Scientist: The target is the bacterial antitoxin HigA-2: MDNTLFDDLVSSIKEAGAIKRKEIQASHVTEMVLPNIKEVREKTGLSQNEFAARLHISPRTLQNWEQGRRYPTGPAATLIRILDAHPTLI

The starting nanobody, numbered sequentially rather than by an antibody scheme, is: QVQLQESGGGLVQAGGSLRLSCTTSGRILSNYVLSWFRQAPGEEREFVGAINLADGLTVYADSVKGRFTISRDNAKNTFYLQMNSLKTEDTAVYYCAAVRARGGEVDFDEINYWGQGTQVTVSS

A model of the two together, with the target as the first chain:
């Protein structure tokens, strides 16, 4: 690999990392809000049963989240925020 | 033991802003979620919003989304409710509360600690 191709590759990796850090940082500062979970599911076009199955959670768990009786934390909350931004990933 | 004390309530005109504070006694562990609730006369206590101490994630009731913001100052054991664009419907006693997160979720029916409450009155 000549130096020009190597420098282009390194630059592309650094650029991708900087973009990801900006997206994560912006999400942490401005978008560190758990979205309305029913609205997230509706953006995917899935029913409660279908959405719950795809997430490997029970429909009862999803119902509790949509009713606001309970809210996800940790990895489950992160997955909901990702699906809010990218509903076609499910 | 954790004790919670609200302050900053008062009378404000509709369209105005007010910031409530909740001061916590002692050290609150990172597996707690700090939350705001409110209760108008003759009404049931209503969830307003919360902040997860582990990661700073917030959640808001639909009725206040976009108008209210929760933040914290870990150095002072204090968290805040910034209330903007206030409406007469926001008139209530506001309570801060703490609940432990368990099993990857928070159950607001199992609040561990409640504050004393502070009155917010929004006049037209």
């Amino acid at each position: 690999m000549d130096n020009t191709l190597f420098d282009d590759l390194v630059s592309s990796i650094k650029e991708a990392g900087a973009i990801k850090r900006k997206e994560i940082q912006a999400s942490h500062v401005t978008e560190m809000v758990l979205p309305n979970i029913k609205e997230v599911r509706e953006k995917t076009g899935l029913s409660q049963n279908e959405f719950a199955a795809r997430l490997h959670i029970s429909p009862r768990t999803l119902q509790n989240w949509e009713q606001g009786r309970r809210y996800p934390t940790g990895p489950a909350a992160t997955l909901i925020r990702i699906l809010d931004a990218h509903p076609t990933l499910i | 033991q954790v004790q919670l004390q609200e302050s900053g309530g008062g009378l404000v005109q509709a369209g105005g802003s007010l910031r409530l504070s909740c001061t916590t006694s002692g050290r609150i562990l990172s597996n707690y979620v700090l939350s705001w609730f409110r209760q108008a006369p003759g009404e049931e206590r209503e969830f307003v919003g919360a902040i997860n101490l582990a990661d700073g994630l917030t959640v808001y009731a639909d009725s206040v989304k976009g108008r209210f913001t929760i933040s914290r100052d870990n150095a002072k054991n204090t968290f805040y409710l910034q209330m903007n664009s206030l409406k007469t419907e926001d008139t209530a006693v506001y309570y801060c509360a703490a609940v432990r997160a368990r099993g990857g979720e928070v159950d607001f029916d199992e609040i561990n600690y409640w504050g004393q409450g502070t009155q917010v009155t929004v006049s037209s």

Colleague: Every structure here, and every verdict on binding, is computed rather than measured.

Scientist: The first round is L57N/G104S/D107N. In the binder's CDR2, L57 rests against target M32, V33, L34 and R81. In CDR3, the G104 backbone hydrogen-bonds to target T73, and D107 forms a salt bridge with target R70. Do these mutations disrupt association?

Colleague: Yes, predicted association is severely disrupted, so the starting design remains the incumbent. The variant has no reliable placement on the target. Losing a hydrophobic side chain and a negative charge could both hurt, but the mutations can't be judged separately.

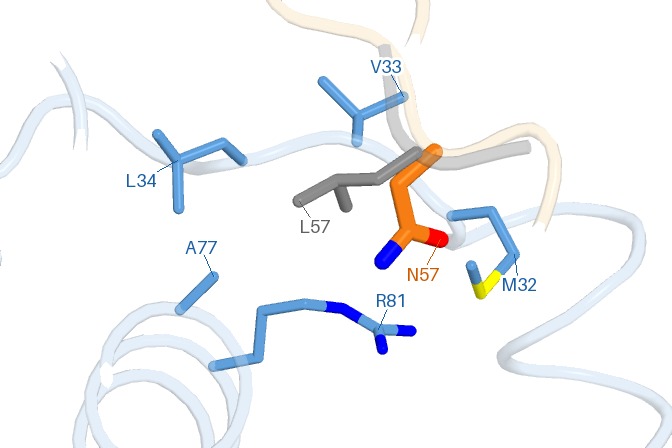
L57N overlaid on the earlier pose, with the old side chain gray, the new one orange, and target M32, V33, L34, A77 and R81 blue. Only one of the repeated predictions is pictured each time, with dashes for its possible hydrogen bonds; the description keeps to bonds found in a majority of the models.

Scientist: Binder T58 pairs its backbone with target M32 and L34, and its hydroxyl bonds to the M32 backbone. How does T58L look for binding?

Colleague: Promising: predicted binding improves, and this becomes the incumbent. Leucine keeps the backbone pairing and lies against target E31 and V33. That added packing seems to be worth more than the hydroxyl's bond.

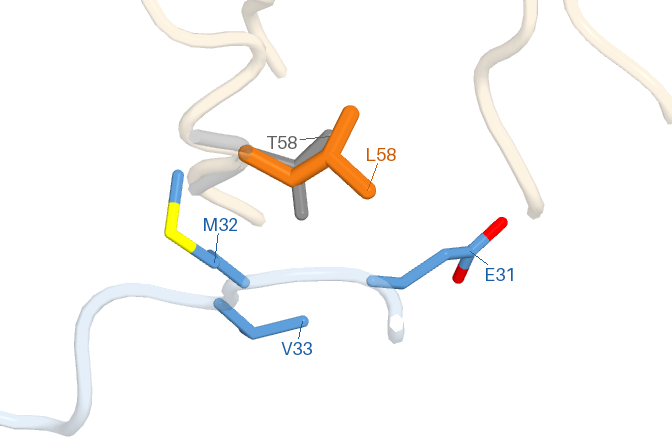
T58L beside target E31, M32 and V33.

Scientist: In CDR3, F108 bonds backbone to backbone with target R69 and leans on target Y71. Is binding stronger or weaker with F108I?

Colleague: Much weaker, as modelled, so it is dropped. Isoleucine keeps those contacts and adds packing on R69, but binder E105 loses its packing on target R70 and its bond to T73. In this version of the loop, removing the ring may unsettle its neighbors.

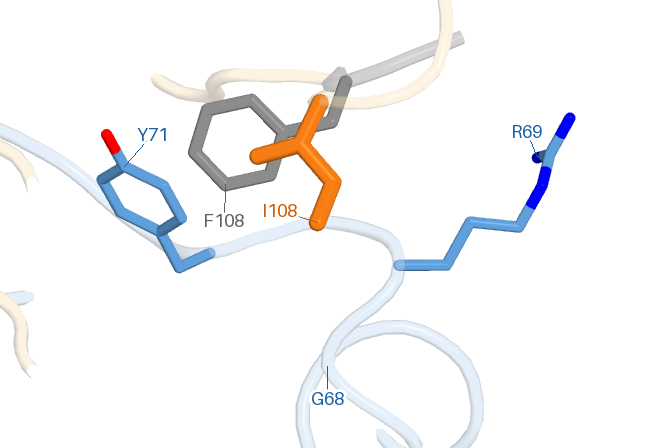
F108I with target G68, R69 and Y71.

Scientist: L58T/V59Y reverts the leucine lying on target E31 and V33, and enlarges binder V59, which touches target L34 and Y71. Does the binder become less sticky?

Colleague: Yes, it is predicted to be less sticky, and the incumbent stays. Tyrosine keeps valine's partners and bonds to the backbone of target P72, but the leucine's packing goes, as does the bond from binder D62 to target N36. The reversion probably accounts for some of the loss.

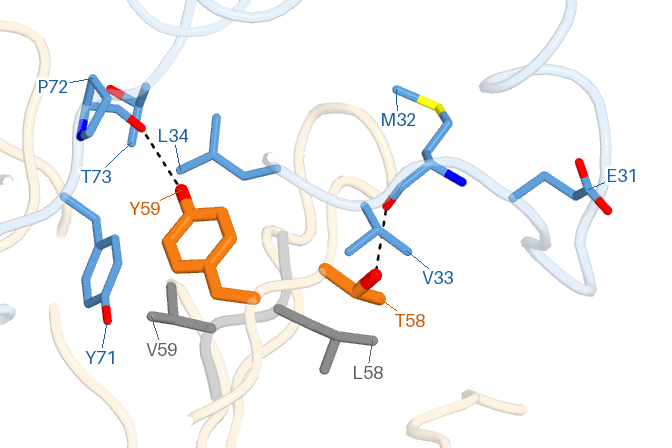
L58T/V59Y among target E31 to L34 and Y71 to T73.

Scientist: Binder N52 only grazes target T73, while G104 bonds to it. Binder E105 hydrogen-bonds to target W65 and T73 and pairs with the charge of R70. Evaluate N52T/G104S/E105D: better binder, worse, or equivalent?

Colleague: A far worse binder by prediction, and not kept. D105 still reaches W65 and R70, but bonding to T73 thins and the binder shifts, weakening CDR2's packing on target E31 to V33. A shorter acid or the loss of glycine's flexibility might be responsible.

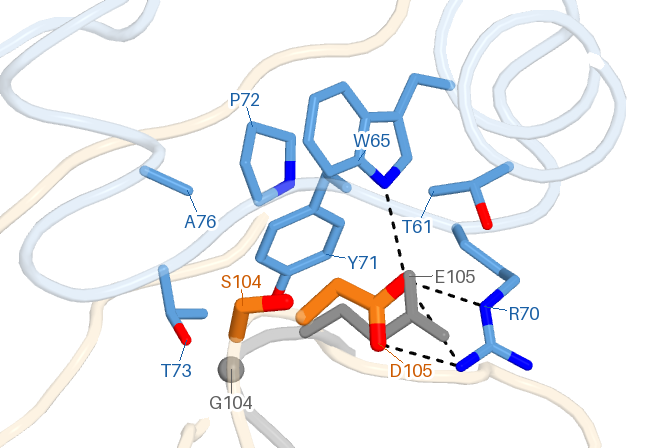
E105D and G104S near target W65, R70 and T73.

Scientist: D109, in CDR3, makes a salt bridge with target R69. Does D109T render the binder less effective?

Colleague: No, it is expected to be about equally effective, and the incumbent is retained. Threonine rests against R69 instead, which suggests that this particular charge pair is dispensable.

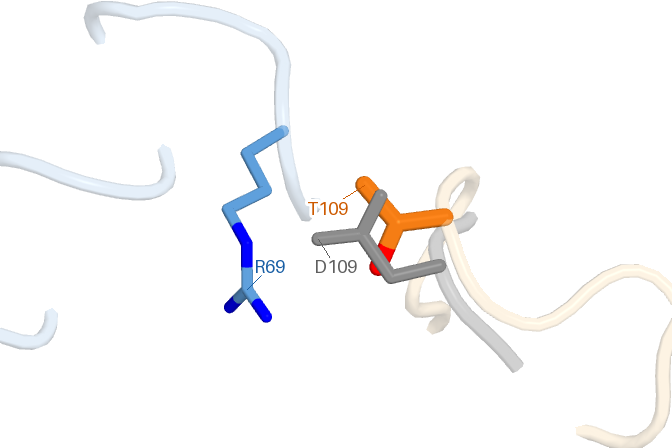
D109T next to target R69.

Scientist: Binder L58 runs along target E31 to L34, V59 meets target L34 and Y71, and I111 in CDR3 has no lasting contact. Does L58P/V59Y/I111V disrupt association?

Colleague: Yes, badly, in the prediction, so none is adopted. The backbone bond to target M32 disappears, and binder L57 comes off target V33 and L34, while Y59 keeps valine's partners. Proline has no amide hydrogen to donate, making it a plausible cause, though it isn't tested alone.

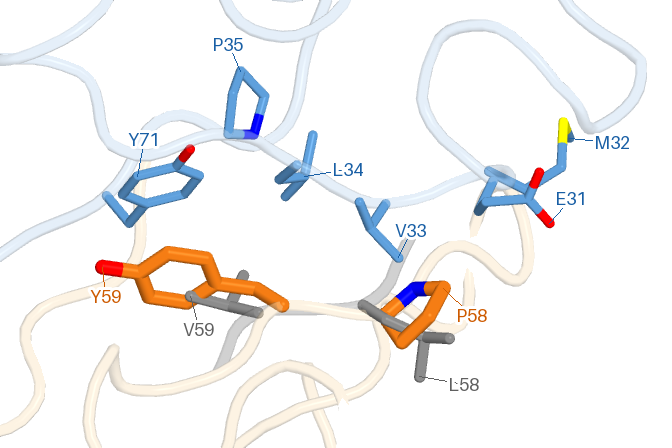
L58P and V59Y with target E31 to P35 and Y71.

Scientist: L57H/L58A/D107N replaces the leucines covering target E31 to L34 and the acid paired with target R70. How does that look for binding?

Colleague: Poor; computed binding deteriorates sharply, and the incumbent stands. No dependable bound arrangement emerges, so I can only infer that giving up hydrophobic surface and charge attraction together costs too much.

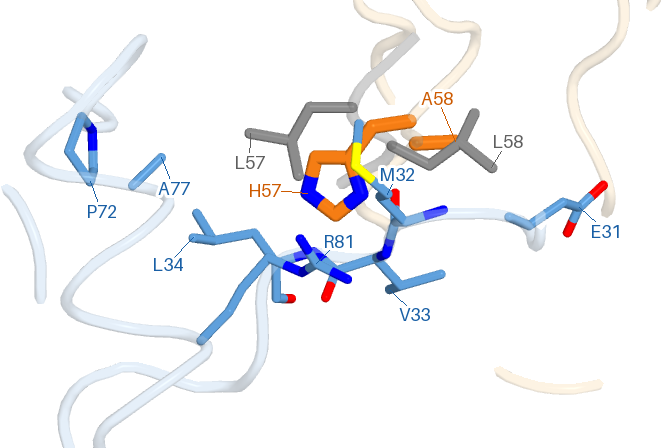
L57H and L58A overlaid on the earlier pose, with target E31 to L34, A77 and R81.

Scientist: F108I/D109T/I111V changes the binder's ring on target Y71, its salt bridge to target R69, and a residue with no steady partner. Pick the word for its binding: stronger or weaker?

Colleague: Stronger, by prediction, and all three join L58 in the incumbent. I108 touches R69 and Y71, T109 touches R69, and binder D107 gains a salt bridge to R69. V111 stays clear of the target. F108I alone is very unfavorable and D109T alone is neutral, so the gain seems to depend on the combination, perhaps through how the loop settles.

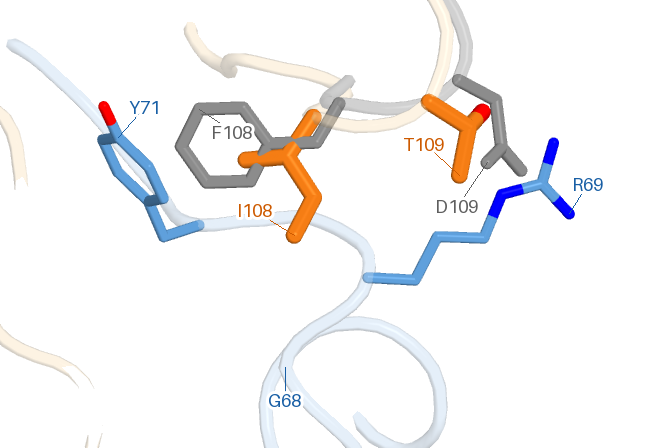
F108I and D109T against target G68, R69 and Y71.

Scientist: Binder G104 pairs its backbone with target T73, and V106 both pairs with and rests on target Y71. With G104Q/V106I, does the binder become less sticky?

Colleague: Yes, less sticky as modelled, so the pair is set aside. The backbone bonds survive and glutamine reaches target P75, but I106 packs against T73 instead of Y71, and binder D107 loses its bridge to target R69. The extra bulk may nudge the loop out of place.

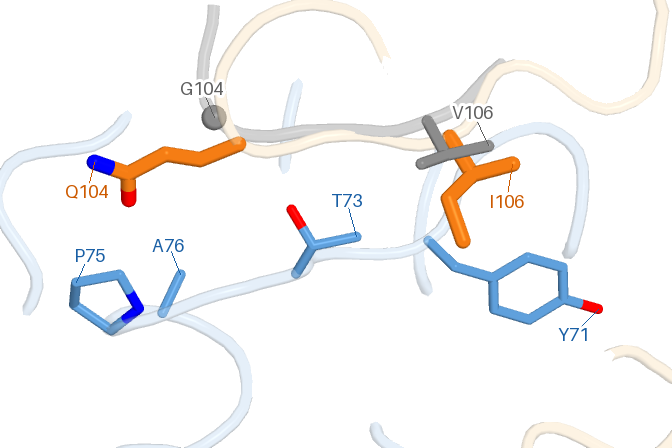
V106I and G104Q beside target Y71, T73 and P75.

Scientist: Binder Y32, in CDR1, has no regular contact. L58 currently rests on target V33, and I108 on target R69 and Y71. Is Y32F/L58T/I108F better, worse, or equivalent?

Colleague: A worse binder, according to the prediction, and the incumbent holds. Backbone pairing persists, but T58 lacks the packing on V33, F108 lacks that on R69, and the bridge from binder D107 to R69 is lost. Either reversion could contribute.

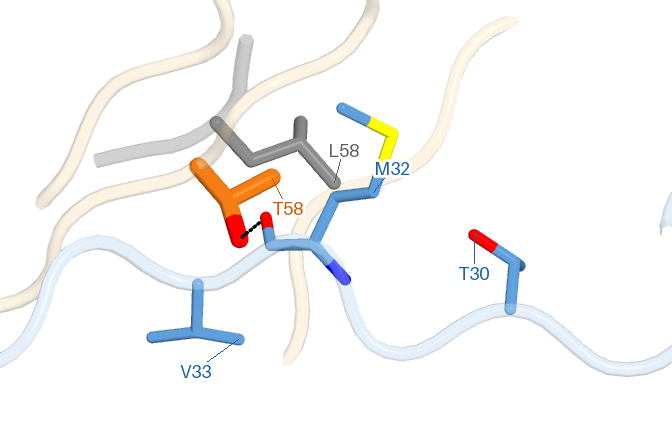
L58T with target T30, M32 and V33.

Scientist: In the incumbent, L57 sits against target M32 and L34. Does L57M make the binder less effective?

Colleague: No; predicted binding is about the same, and leucine stays. Methionine keeps those partners and extends to target A77. Another sizable hydrophobic side chain apparently does the same job.

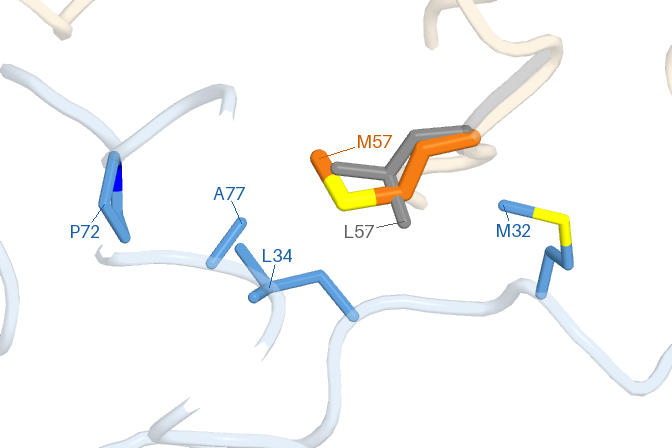
L57M, with the old binder overlaid on the new pose, near target M32, L34, P72 and A77.

Scientist: Binder V59 is tucked against target L34 and Y71. Does V59L disrupt association?

Colleague: Yes, modelled association suffers, so valine remains. Leucine touches the same residues, and the contacts don't explain the drop. Possibly the smaller, beta-branched valine suits the space or the local backbone better.

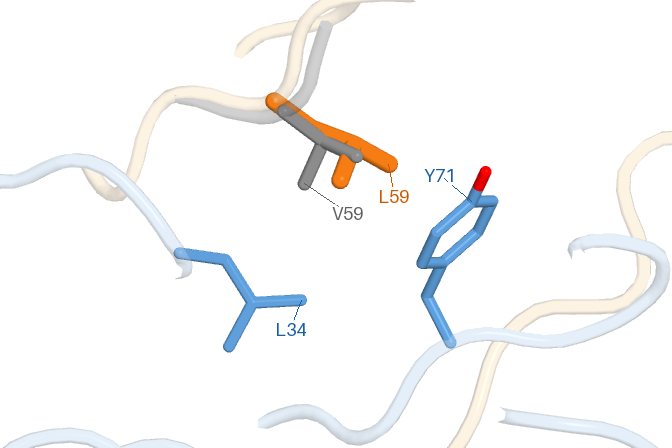
V59L beside target L34 and Y71.

Scientist: The binder's own L34, in CDR1, makes no consistent contact, while I108 lies on target R69 and Y71. How does L34I/I108N look?

Colleague: Promising: computed binding improves, making this the incumbent. Asparagine retains the backbone bond to R69 and the contact with Y71, and adds a hydrogen bond to the backbone of target G68. Binder L57 also regains target V33. The new bond is a likely contributor, though L34I could help from within the nanobody.

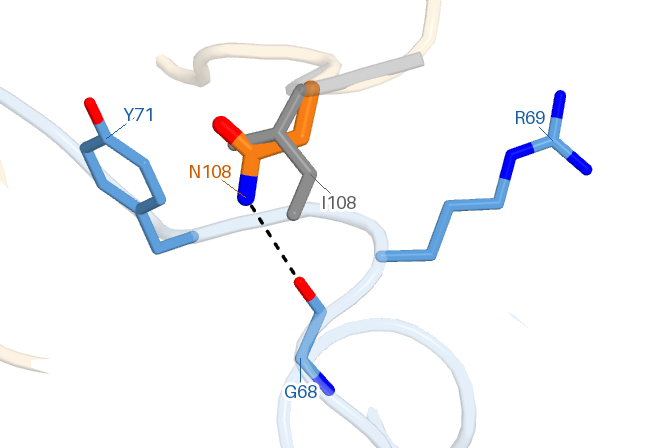
I108N with target G68, R69 and Y71.

Scientist: Binder E105 bonds to target W65 and T73 and forms a salt bridge with R70. Stronger or weaker with E105M?

Colleague: Neither; the prediction is about equal, and glutamate is kept. Methionine gives up the polar bonds and lies along target T61 and R70. Packing by a long side chain seems able to stand in for the charge.

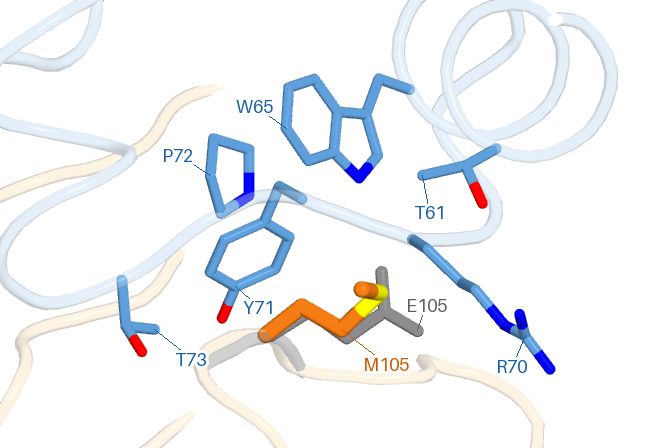
E105M among target T61, W65, R70 and T73.

Scientist: Binder D107 now makes salt bridges with target R69 and R70. Does D107L leave the binder less sticky?

Colleague: Yes, far less sticky in the model, so aspartate stays. Leucine still touches R70, but the bridges vanish, and binder E105 and T109 lose their packing on R70 and R69 respectively. This single mutation suggests that the acid both attracts the arginines and holds them in place for its neighbors.

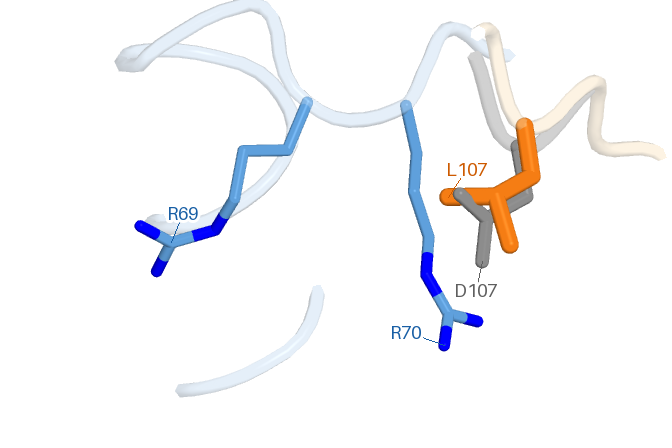
D107L facing target R69 and R70.

Scientist: In CDR2, D55 touches target M32, L57 covers target M32 to L34, and V59 meets target L34 and Y71. Evaluate D55N/L57V/V59T: better, worse, or equivalent?

Colleague: Predicted to be far worse, and not carried forward. N55 leaves M32 and merely brushes target T73, V57 holds only M32, and T59 only Y71. Uncovering target L34 with shorter or more polar side chains is a reasonable explanation, though no single mutation can be blamed.

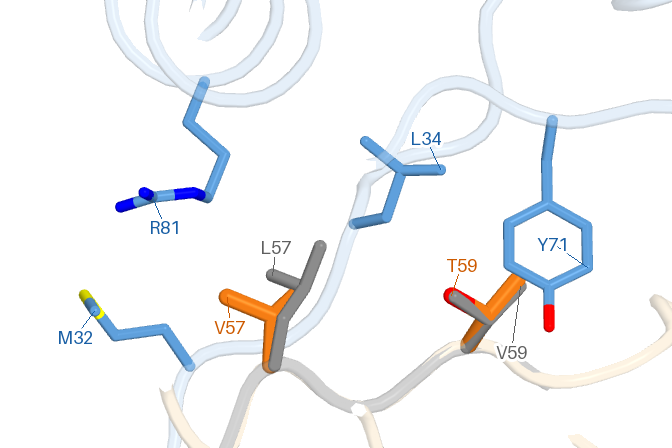
L57V and V59T, with the old binder overlaid on the new pose, near target M32, L34, Y71 and R81.

Scientist: Binder L58 lies on target E31 and V33 and pairs its backbone with M32 and L34. Does L58N render the binder less effective?

Colleague: No, about equally effective as computed, so leucine remains. Asparagine preserves the pairing and the E31 contact. Its packing on V33 goes, as does binder D55's on M32, but binder Y60 gains a hydrogen bond to E31, which may compensate.

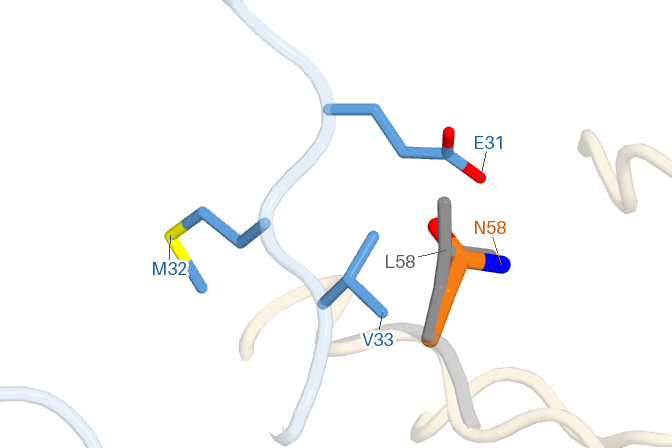
L58N alongside target E31, M32 and V33.

Scientist: The binder's own V33, in CDR1, just skims target Y71. V59 touches target L34 and Y71, and G104 bonds to target T73. Does V33L/V59W/G104N disrupt association?

Colleague: Yes, predicted association falls steeply, and the incumbent stays. W59 and N104 keep the old partners, but binder L33 has no stable contact and binder V106 stops packing against Y71. Tryptophan may crowd that tyrosine, although the other mutations could matter too.

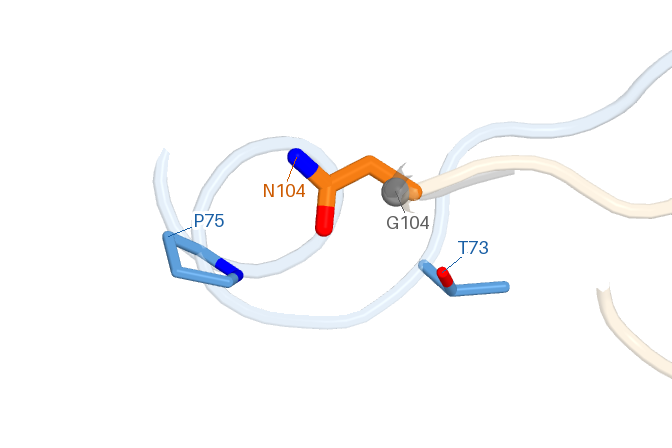
G104N near target T73 and P75.

Scientist: Which design ranks best overall?

Colleague: The one carrying L34I/T58L/F108N/D109T/I111V relative to the start. It is predicted to bind far better, with a confidently modelled interface: QVQLQESGGGLVQAGGSLRLSCTTSGRILSNYVISWFRQAPGEEREFVGAINLADGLLVYADSVKGRFTISRDNAKNTFYLQMNSLKTEDTAVYYCAAVRARGGEVDNTEVNYWGQGTQVTVSS

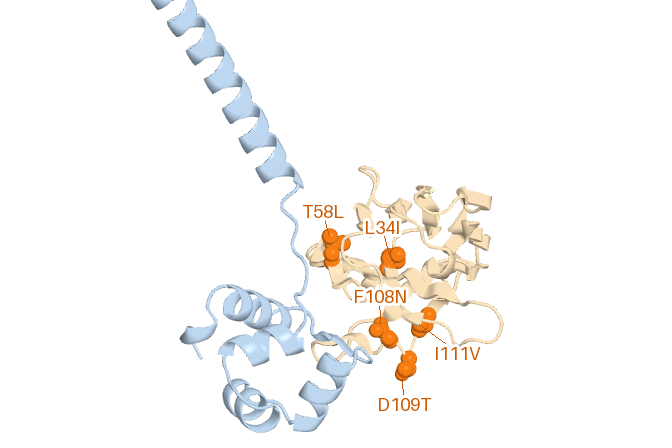
The whole final complex, with the target pale blue, the binder pale orange, and side chains that differ from the start as orange spheres.

Scientist: What does this target want from a binder?

Colleague: The predictions favor backbone pairing along two stretches of the target, each supported by suitable side chains. At target M32 to L34, binder position 58 supplies the pairing. Leucine does better there than threonine, asparagine matches leucine, and proline is best avoided. Beside it, they favor leucine or methionine at 57, and compact valine at 59 against target L34 and Y71. Every variant replacing that valine fares worse, though only leucine is tried alone. Framework residues F47, Y60 and D62 add contacts with target Y71, V33 and N36 respectively.

At target R69 to T73, the pairing comes from binder 104, 106 and 108. The clearest predicted need is aspartate at 107, facing the arginines, whereas 105 accepts methionine and 109 accepts threonine. Asparagine suits 108 in the final combination. Glycine at 104 and valine at 106 are the safer choices, although their replacements appear only alongside other mutations. Avoid removing the charge at 107, making 57 smaller or polar, or enlarging 59, and judge mutations at 108 together with the surrounding loop.